Shaping a Minibinder Against a MarR-Type Protein

An arginine on one of the target's helices places a positive charge among leucine, valine and isoleucine side chains, so a binder meets polar and nonpolar chemistry side by side. The target is an HTH MarR-type domain-containing protein from Bacteroidota, and the binder is a 67-residue, three-helix miniprotein. All structures and binding effects described here are computed predictions, not experimental results.

Target sequence: MRLKYVEEVRAFSRFYTVFSGILNKHFLKSKYTLVETRVMHSAYIKDGVMPSEIVTILNIDKSYLSRILTSLEKRKVIEKIESKKDGRSVNIRITNFGRHEFEKLTKASNKEVEGLLVNLTDAECERLVKKMHEIKELLEASRSAQPVRSLKQR

Starting binder: SDEELILGEAKYQVRQLLPFANDPEFLIEEVQKQLDKAEGDEATFYRFMLDELREVKAKQDAEAGQQ

Here is the predicted structure of the unmutated complex.
Amino acid sequence: MRLKYVEEVRAFSRFYTVFSGILNKHFLKSKYTLVETRVMHSAYIKDGVMPSEIVTILNIDKSYLSRILTSLEKRKVIEKIESKKDGRSVNIRITNFGRHEFEKLTKASNKEVEGLLVNLTDAECERLVKKMHEIKELLEASRSAQPVRSLKQR
Amino acid sequence: SDEELILGEAKYQVRQLLPFANDPEFLIEEVQKQLDKAEGDEATFYRFMLDELREVKAKQDAEAGQQ
């Protein structure tokens, strides 16, 4: 392992973990957690989304998702609807209240990002976005080239 | 139960944070700062995060010591 690069990547990760606020239990000081917000988003973009689709998108444990869905339903954010094709399965619909709640979260998120950029010039913003794209491309390329499980495979 | 939901949230959050830094010692320090300010369900969430992070740290230490 090339230790000097590991140390620099780790230093950036430490900075970003604090900078981003990802450690907060409640997303943007709302009454929703990050995972709840992601579930709401899935239902927001696709009416009748299947729980299995949400499991795949979020890479989340099935029984944990079931508990999240029950909690959000109790809070009237989502509703469970019967599948027309199979009355045994349920699909997820975001309610009008849930849609409004999610849109408030989106506005708050945009405001937070705008606040991060307030002291940057347009040129600095363009440079920031370009560098973020480059980081993403490098990490995605590295991820798709991940090594095989074991040296013993030979 | 409410505690089971909070536990799941904490486990999910730790799972999201670790692949980036792989730095449970740093995360333990930062989560402790959050716990010091937290009450009720938030405190429970951060305690569960600390439990998960300490478990990861212990596994890493055990793996490093197998040499």
């Amino acid at each position: 392992m090339r230790l000097k690069y590991v140390e620099e990547v780790r230093a950036f990760s430490r900075f970003y973990t604090v900078f981003s606020g990802i450690l907060n239990k409640h997303f943007l000081k709302s009454k929703y957690t990050l995972v709840e917000t992601r579930v709401m988003h899935s239902a927001y973009i696709k009416d009748g989304v299947m729980p299995s689709e949400i499991v795949t998108i979020l890479n989340i444990d099935k029984s944990y998702l079931s508990r999240i869905l029950t909690s959000l339903e109790k809070r009237k954010v989502i509703e469970k609807i019967e599948s027309k094709k199979d009355g045994r399965s349920v699909n997820i619909r975001i309610t009008n209240f849930g849609r409004h709640e999610f849109e408030k979260l989106t506005k708050a998120s945009n405001k937070e990002v705008e606040g991060l950029l307030v002291n940057l010039t347009d040129a600095e913003c363009e440079r920031l976005v370009k560098k973020m794209h480059e980081i993403k491309e490098l990490l995605e390329a590295s991820r798709s080239a991940q090594p095989v499980r074991s040296l013993k495979q030979r | 139960s409410d505690e089971e939901l909070i536990l799941g949230e904490a486990k999910y959050q730790v799972r999201q944070l670790l692949p980036f830094a792989n730095d449970p010692e740093f995360l333990i320090e930062e989560v402790q700062k959050q716990l010091d300010k937290a009450e009720g369900d938030e405190a429970t969430f951060y305690r569960f995060m600390l439990d998960e992070l300490r478990e990861v740290k212990a596994k890493q230490d055990a793996e490093a010591g197998q040499q």

The arginine is target R38. The binder's first helix runs past it, its second lies against target R14, V18 and L23, and its third reaches target K25 and H26. Mutations always refer to the binder, and each variant is compared with the template, the best design up to that point.

Y12→F + F26→R + E30→L ranks lower than the starting design. The variant has no reliable modelled pose, so only the template offers clues. On the first helix, phenylalanine lacks the hydroxyl that lets binder Y12 hydrogen-bond to target R38, while on the second, arginine replaces a ring resting on the positively charged target R14.

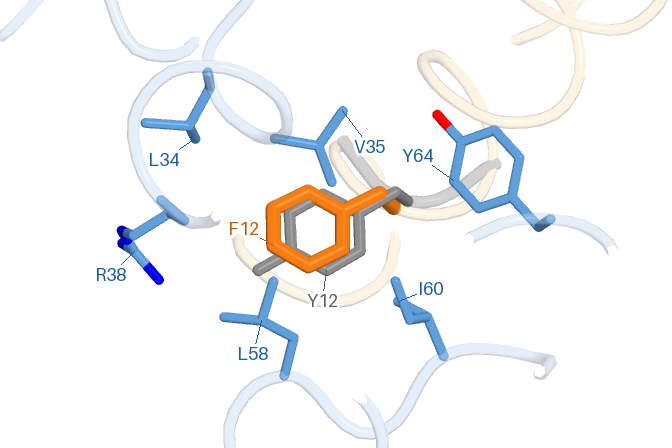
Y12→F near target V35, R38 and I60, with the old side chain gray, the new one orange and target residues blue. Each close-up shows one of several predicted models, with close polar atoms joined by dashes; the text follows the consensus of the predictions, so the two can differ.

With F20→H + D23→K + L27→V, predicted affinity falls sharply and the pose is uncertain. Binder D23, in the loop after the first helix, forms a salt bridge with target R14 near R10, so lysine may be repelled. The other two positions only graze the target in the template.

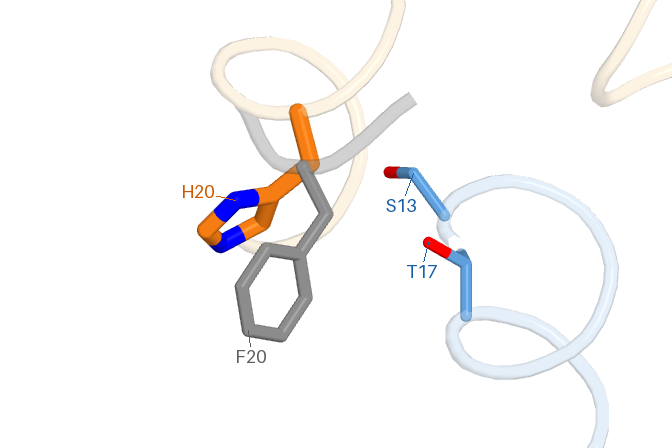
F20→H with target S13 and T17.

Q13→V + Q16→E + E42→D ranks higher and becomes the template. Binder V13 trades a hydrogen bond to the backbone of target I22 for packing against that residue. Binder E16 forms a salt bridge with target R38, which glutamine only brushed. On the third helix, D42 adds a salt bridge to target K25 and a hydrogen bond to H26. Any of the three may contribute.

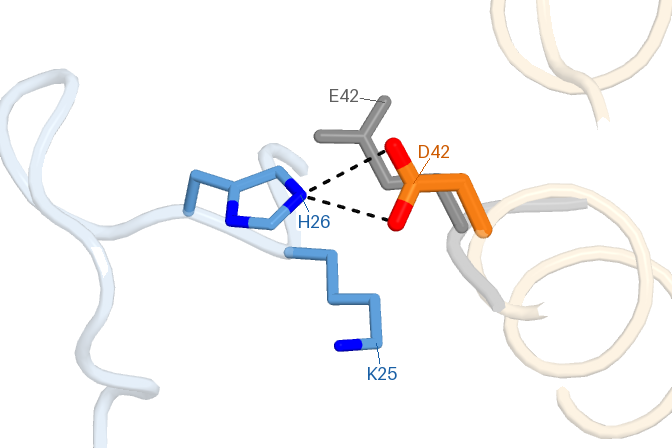
E42→D with target K25 and H26.

E4→W + R15→W + F26→E ranks far lower, and no dependable pose emerges. The tryptophans displace two polar interactions of the first helix: the salt bridge from binder E4 to target R67, and hydrogen bonds from binder R15 to the backbone of target L58 and N59. The ring at position 26 goes too, leaving the cause unresolved.

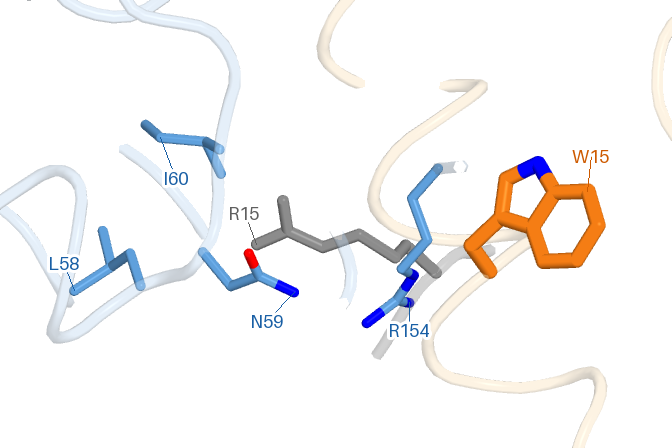
R15→W with target L58, N59 and I60.

For Y12→E + D23→N + D42→P, the fall in predicted affinity is large. The model cannot place this binder with confidence. Plausible costs are the lost tyrosine packing on target L34, V35 and I60, the removal of two salt-bridging aspartates, and a proline that may disrupt the third helix.

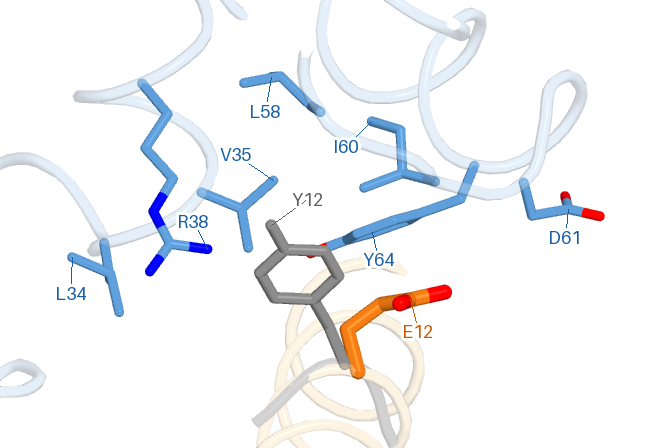
Y12→E with target L34, V35, R38 and I60.

L5→F + E9→M + D41→S ranks lower. Binder F5 keeps leucine's contacts with target Y64, R67 and I68 and adds S71, while M9 removes a negative charge beside target E36. S41 stays peripheral. These contacts do not readily explain the decline, although binder E4 no longer packs against target R67.

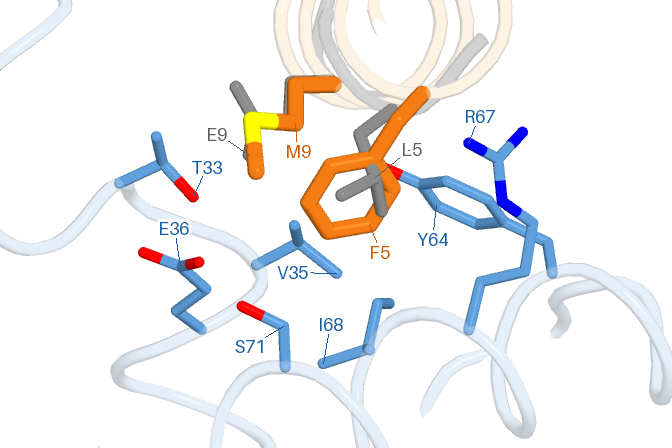
E9→M and L5→F with target T33, E36, Y64, R67 and I68.

Predicted affinity rises with E9→N + P19→A + F45→H, and all three are carried forward. Binder N9 retains packing on target T33 and V35 without the like charge next to E36. Alanine may suit the end of the first helix better than proline, and H45 rests on target K25 as phenylalanine did. Since methionine also removed the charge at position 9, charge relief alone does not guarantee a gain.

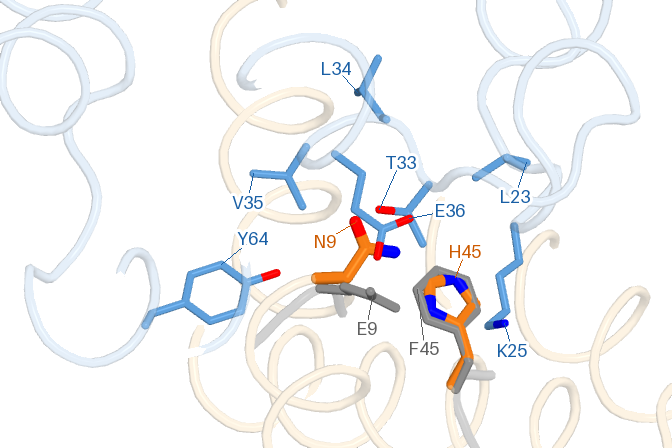
E9→N and F45→H with target K25, T33, V35 and E36.

G8→Q + E30→L + Q66→E ranks far lower. Binder Q8 gains contact with target Y64, L30 packs on target V18 and L23, and E66 in the tail makes no lasting contact. However, binder L5, N9 and Y12 lose packing on target I68, V35 and R38, respectively. A side chain in place of glycine may push the first helix out of its seat.

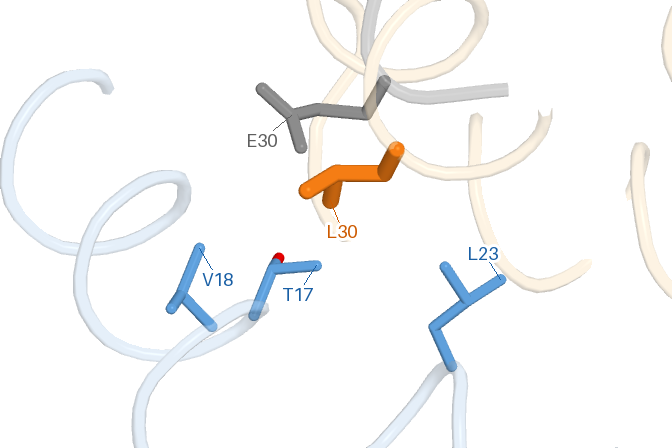
E30→L with target T17, V18 and L23.

D41→E leaves predicted affinity essentially unchanged, and the template stays. Neither acid holds a contact from this third-helix position. The backbone hydrogen bond from binder A21 to target R10 disappears at no evident cost.

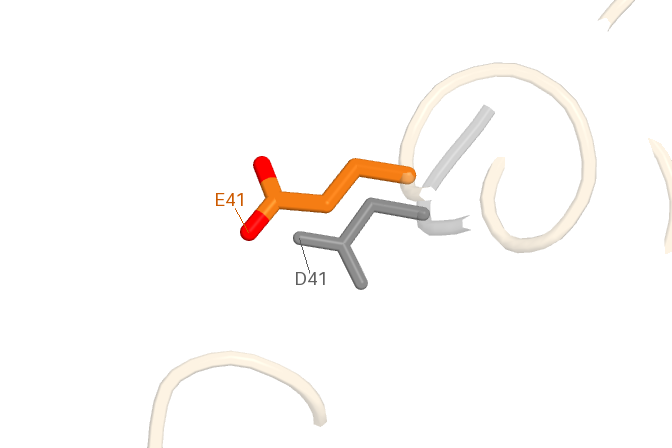
D41→E, with no target residue close enough to be drawn.

The variant R15→K + F26→L + Y46→K ranks lower. Binder K15 bonds to the backbone of target N59 but not L58, perhaps because lysine offers fewer donors than arginine. L26 exchanges target T17 for R10, and K46 on the third helix bonds to target N24 in place of the K25 backbone. Binder D23 also loses its salt bridge to target R14.

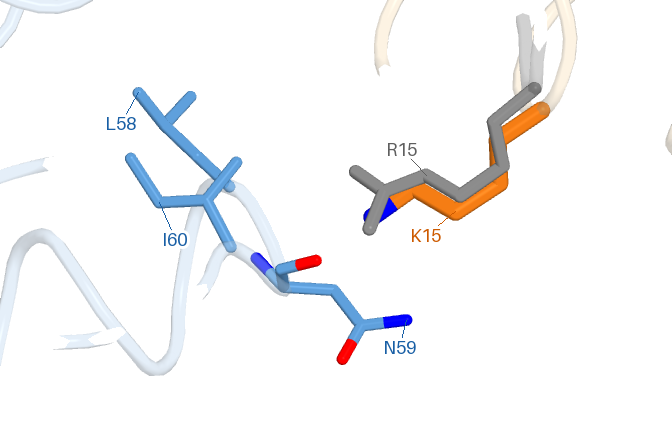
R15→K with target L58, N59 and I60.

Predicted affinity falls with E4→A + L5→Q + L27→N. Binder A4 gives up the salt bridge to target R67, and polar Q5 only skims target R67 and I68, where leucine packed. Position 27 remains marginal, so a looser start to the first helix is a reasonable explanation.

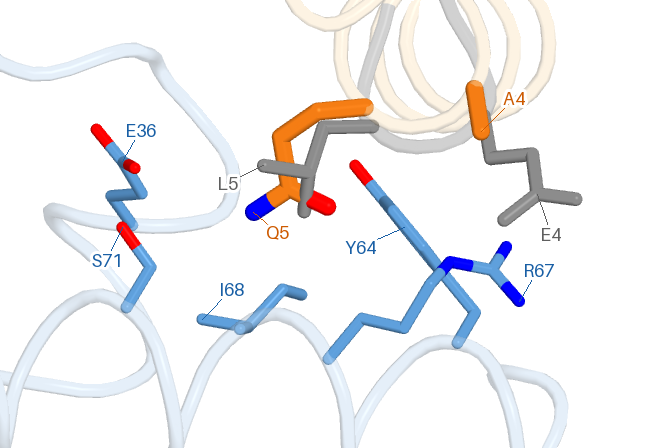
L5→Q and E4→A with target Y64, R67 and I68.

E16→W + E30→A + Y46→A also ranks lower. Binder W16 packs on target I22 but forfeits the salt bridge to R38. A30 makes little contact, and A46 loses tyrosine's hydrogen bonds to the backbone of target L23 and K25. The added packing appears not to repay these polar losses.

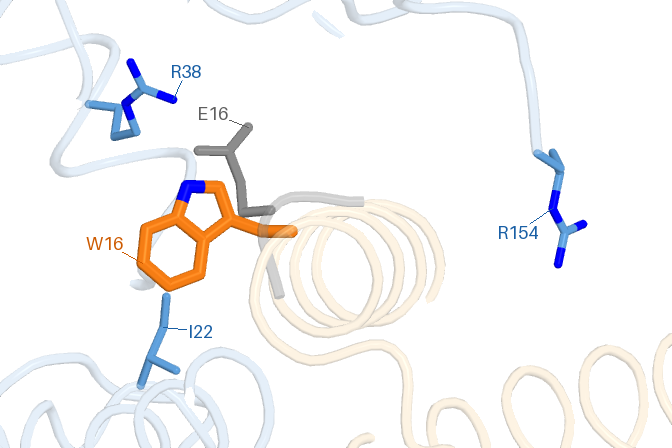
E16→W with target I22 and R38.

With R15→E + E16→L + D42→E, predicted affinity falls. All three positions disengage: binder E15 cannot donate hydrogen bonds to the backbone of target L58 and N59, L16 cannot pair with target R38, and E42 leaves target K25 and H26 despite keeping its charge.

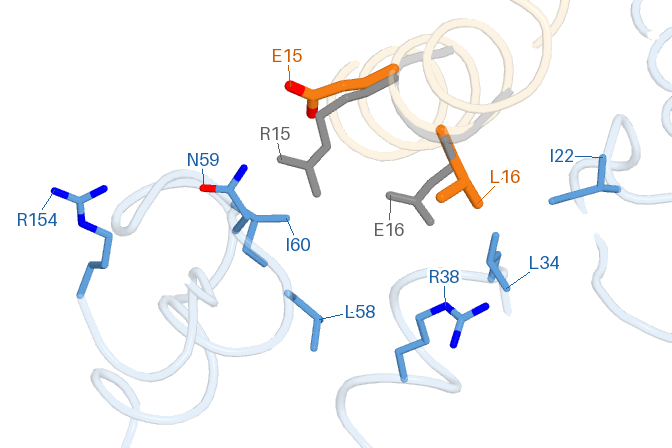
R15→E and E16→L with target R38, L58 and N59.

E16→I + A21→Q + F26→Q ranks lower than the template. Binder Q21 in the loop and Q26 gain hydrogen bonds to target T17 and R14, respectively. These may not offset the missing salt bridge to target R38 and the lost aromatic ring.

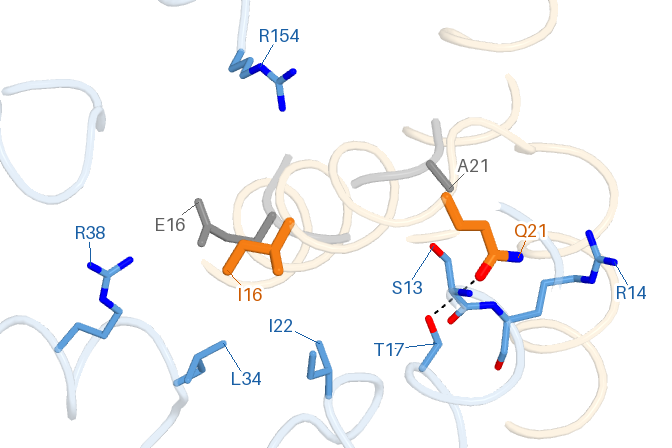
A21→Q and E16→I with target S13, R14, T17 and R38.

Predicted affinity falls steeply for Y12→R + F26→W + E30→F. The new rings on the second helix both pack on target V18, but binder R12 brings a positive charge beside target R38 and loses packing on L34 and I60. It also bonds to the backbone of target L58 and N59, apparently competing with binder R15, which loses its bond to L58.

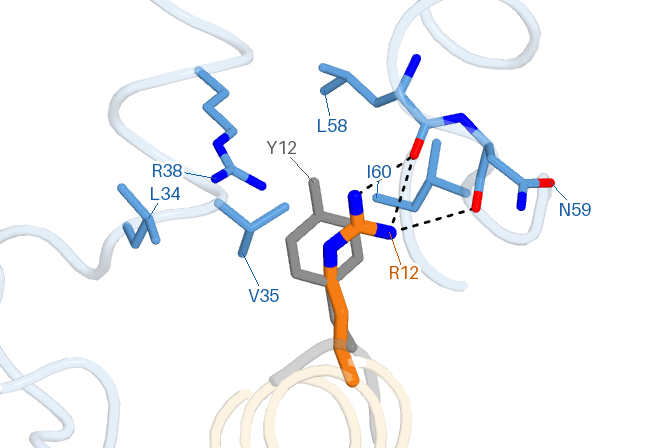
Y12→R with target V35, R38, L58 and N59.

G8→M + E16→Q + F26→E ranks lower. Binder E26 gains a salt bridge to target R14, while Q16 loses the one to R38. M8 packs on target Y64 and R67, but the binder shifts, and its L5 and N9 lose target I68 and V35. The same losses accompanied Q8, which suggests crowding at this position.

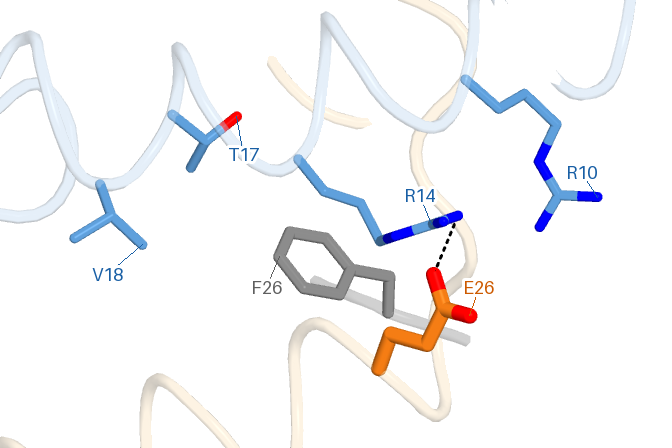
F26→E with target R10, R14 and T17.

E4→A + L17→H + Y46→M brings a fall in predicted affinity. Binder H17 on the first helix touches more of the target than leucine did, but puts a polar ring against nonpolar I22 and L23. M46 loses the hydrogen bonds to the target backbone, and A4 loses the salt bridge to target R67.

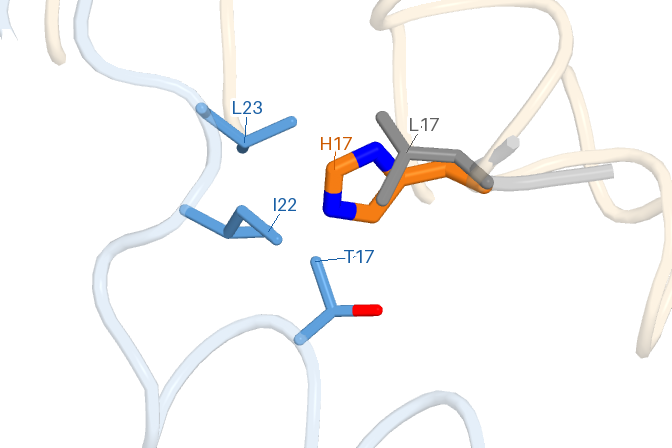
L17→H with target T17, I22 and L23.

E4→N ranks about level with the template, which is retained. Asparagine still packs on target R67 without forming a salt bridge. That charge pair therefore seems dispensable, and its loss is a weak explanation for the earlier declines.

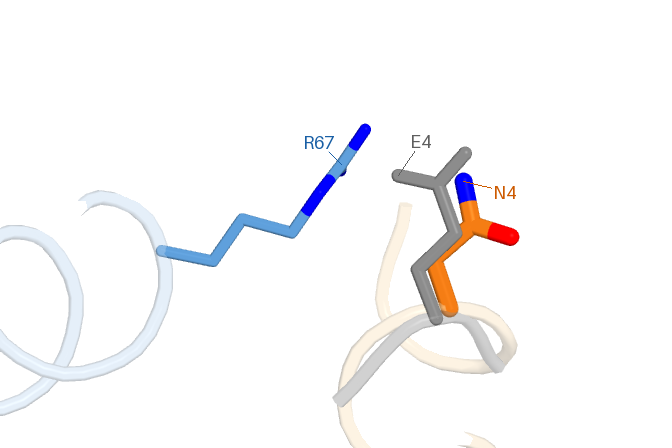
E4→N with target R67.

With A21→G, predicted affinity rises, and this variant becomes the template. Glycine hardly contacts the target and gives up the backbone hydrogen bond to R10. Its neighbours gain instead: binder F20 makes a backbone hydrogen bond with target S13 and packs on Y16, and binder N22 bonds to target T17. Glycine's flexibility probably lets the loop settle, even though binder L17 and F26 lose some packing.

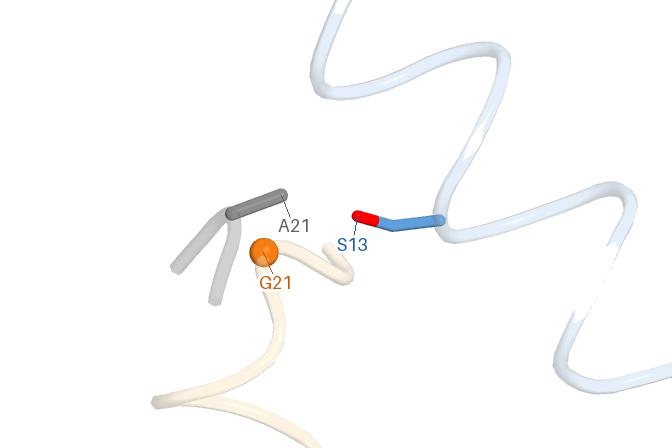
A21→G with target S13.

The best design combines E9→N + Q13→V + Q16→E + P19→A + A21→G + E42→D + F45→H. It ranks far higher than the start, with a confidently predicted interface.

Final binder: SDEELILGNAKYVVRELLAFGNDPEFLIEEVQKQLDKAEGDDATHYRFMLDELREVKAKQDAEAGQQ

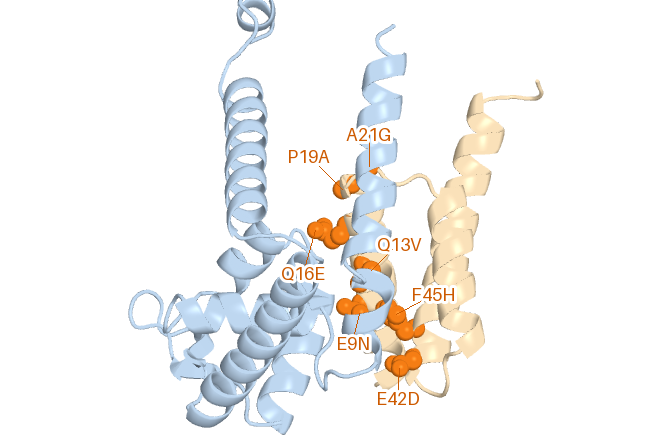
The final complex, with the target pale blue, the binder pale orange and side chains that differ from the start as orange spheres.

The predictions favor a first helix that matches the mixed chemistry around target R38, with binder Y12 packing and hydrogen-bonding there and E16 supplying the opposite charge. Binder R15 donates hydrogen bonds to the target backbone at L58 and N59. Nearer the N-terminus, the preferred pattern is leucine at 5, glycine at 8 and a small, neutral, polar residue at 9. Elsewhere the models favor glycine at 21, an acid at 23 and phenylalanine at 26 against target R14, and tyrosine at 46 bonding to the backbone of target L23. Binder positions 4 and 41 tolerate the conservative changes tried singly.

The predictions argue against positive charge facing the target's arginines, bulk at position 8, and trading polar anchors for extra hydrophobic contact. Only the gain from glycine at 21 is isolated by a single mutation, so the other preferences remain inferences from mutations made together.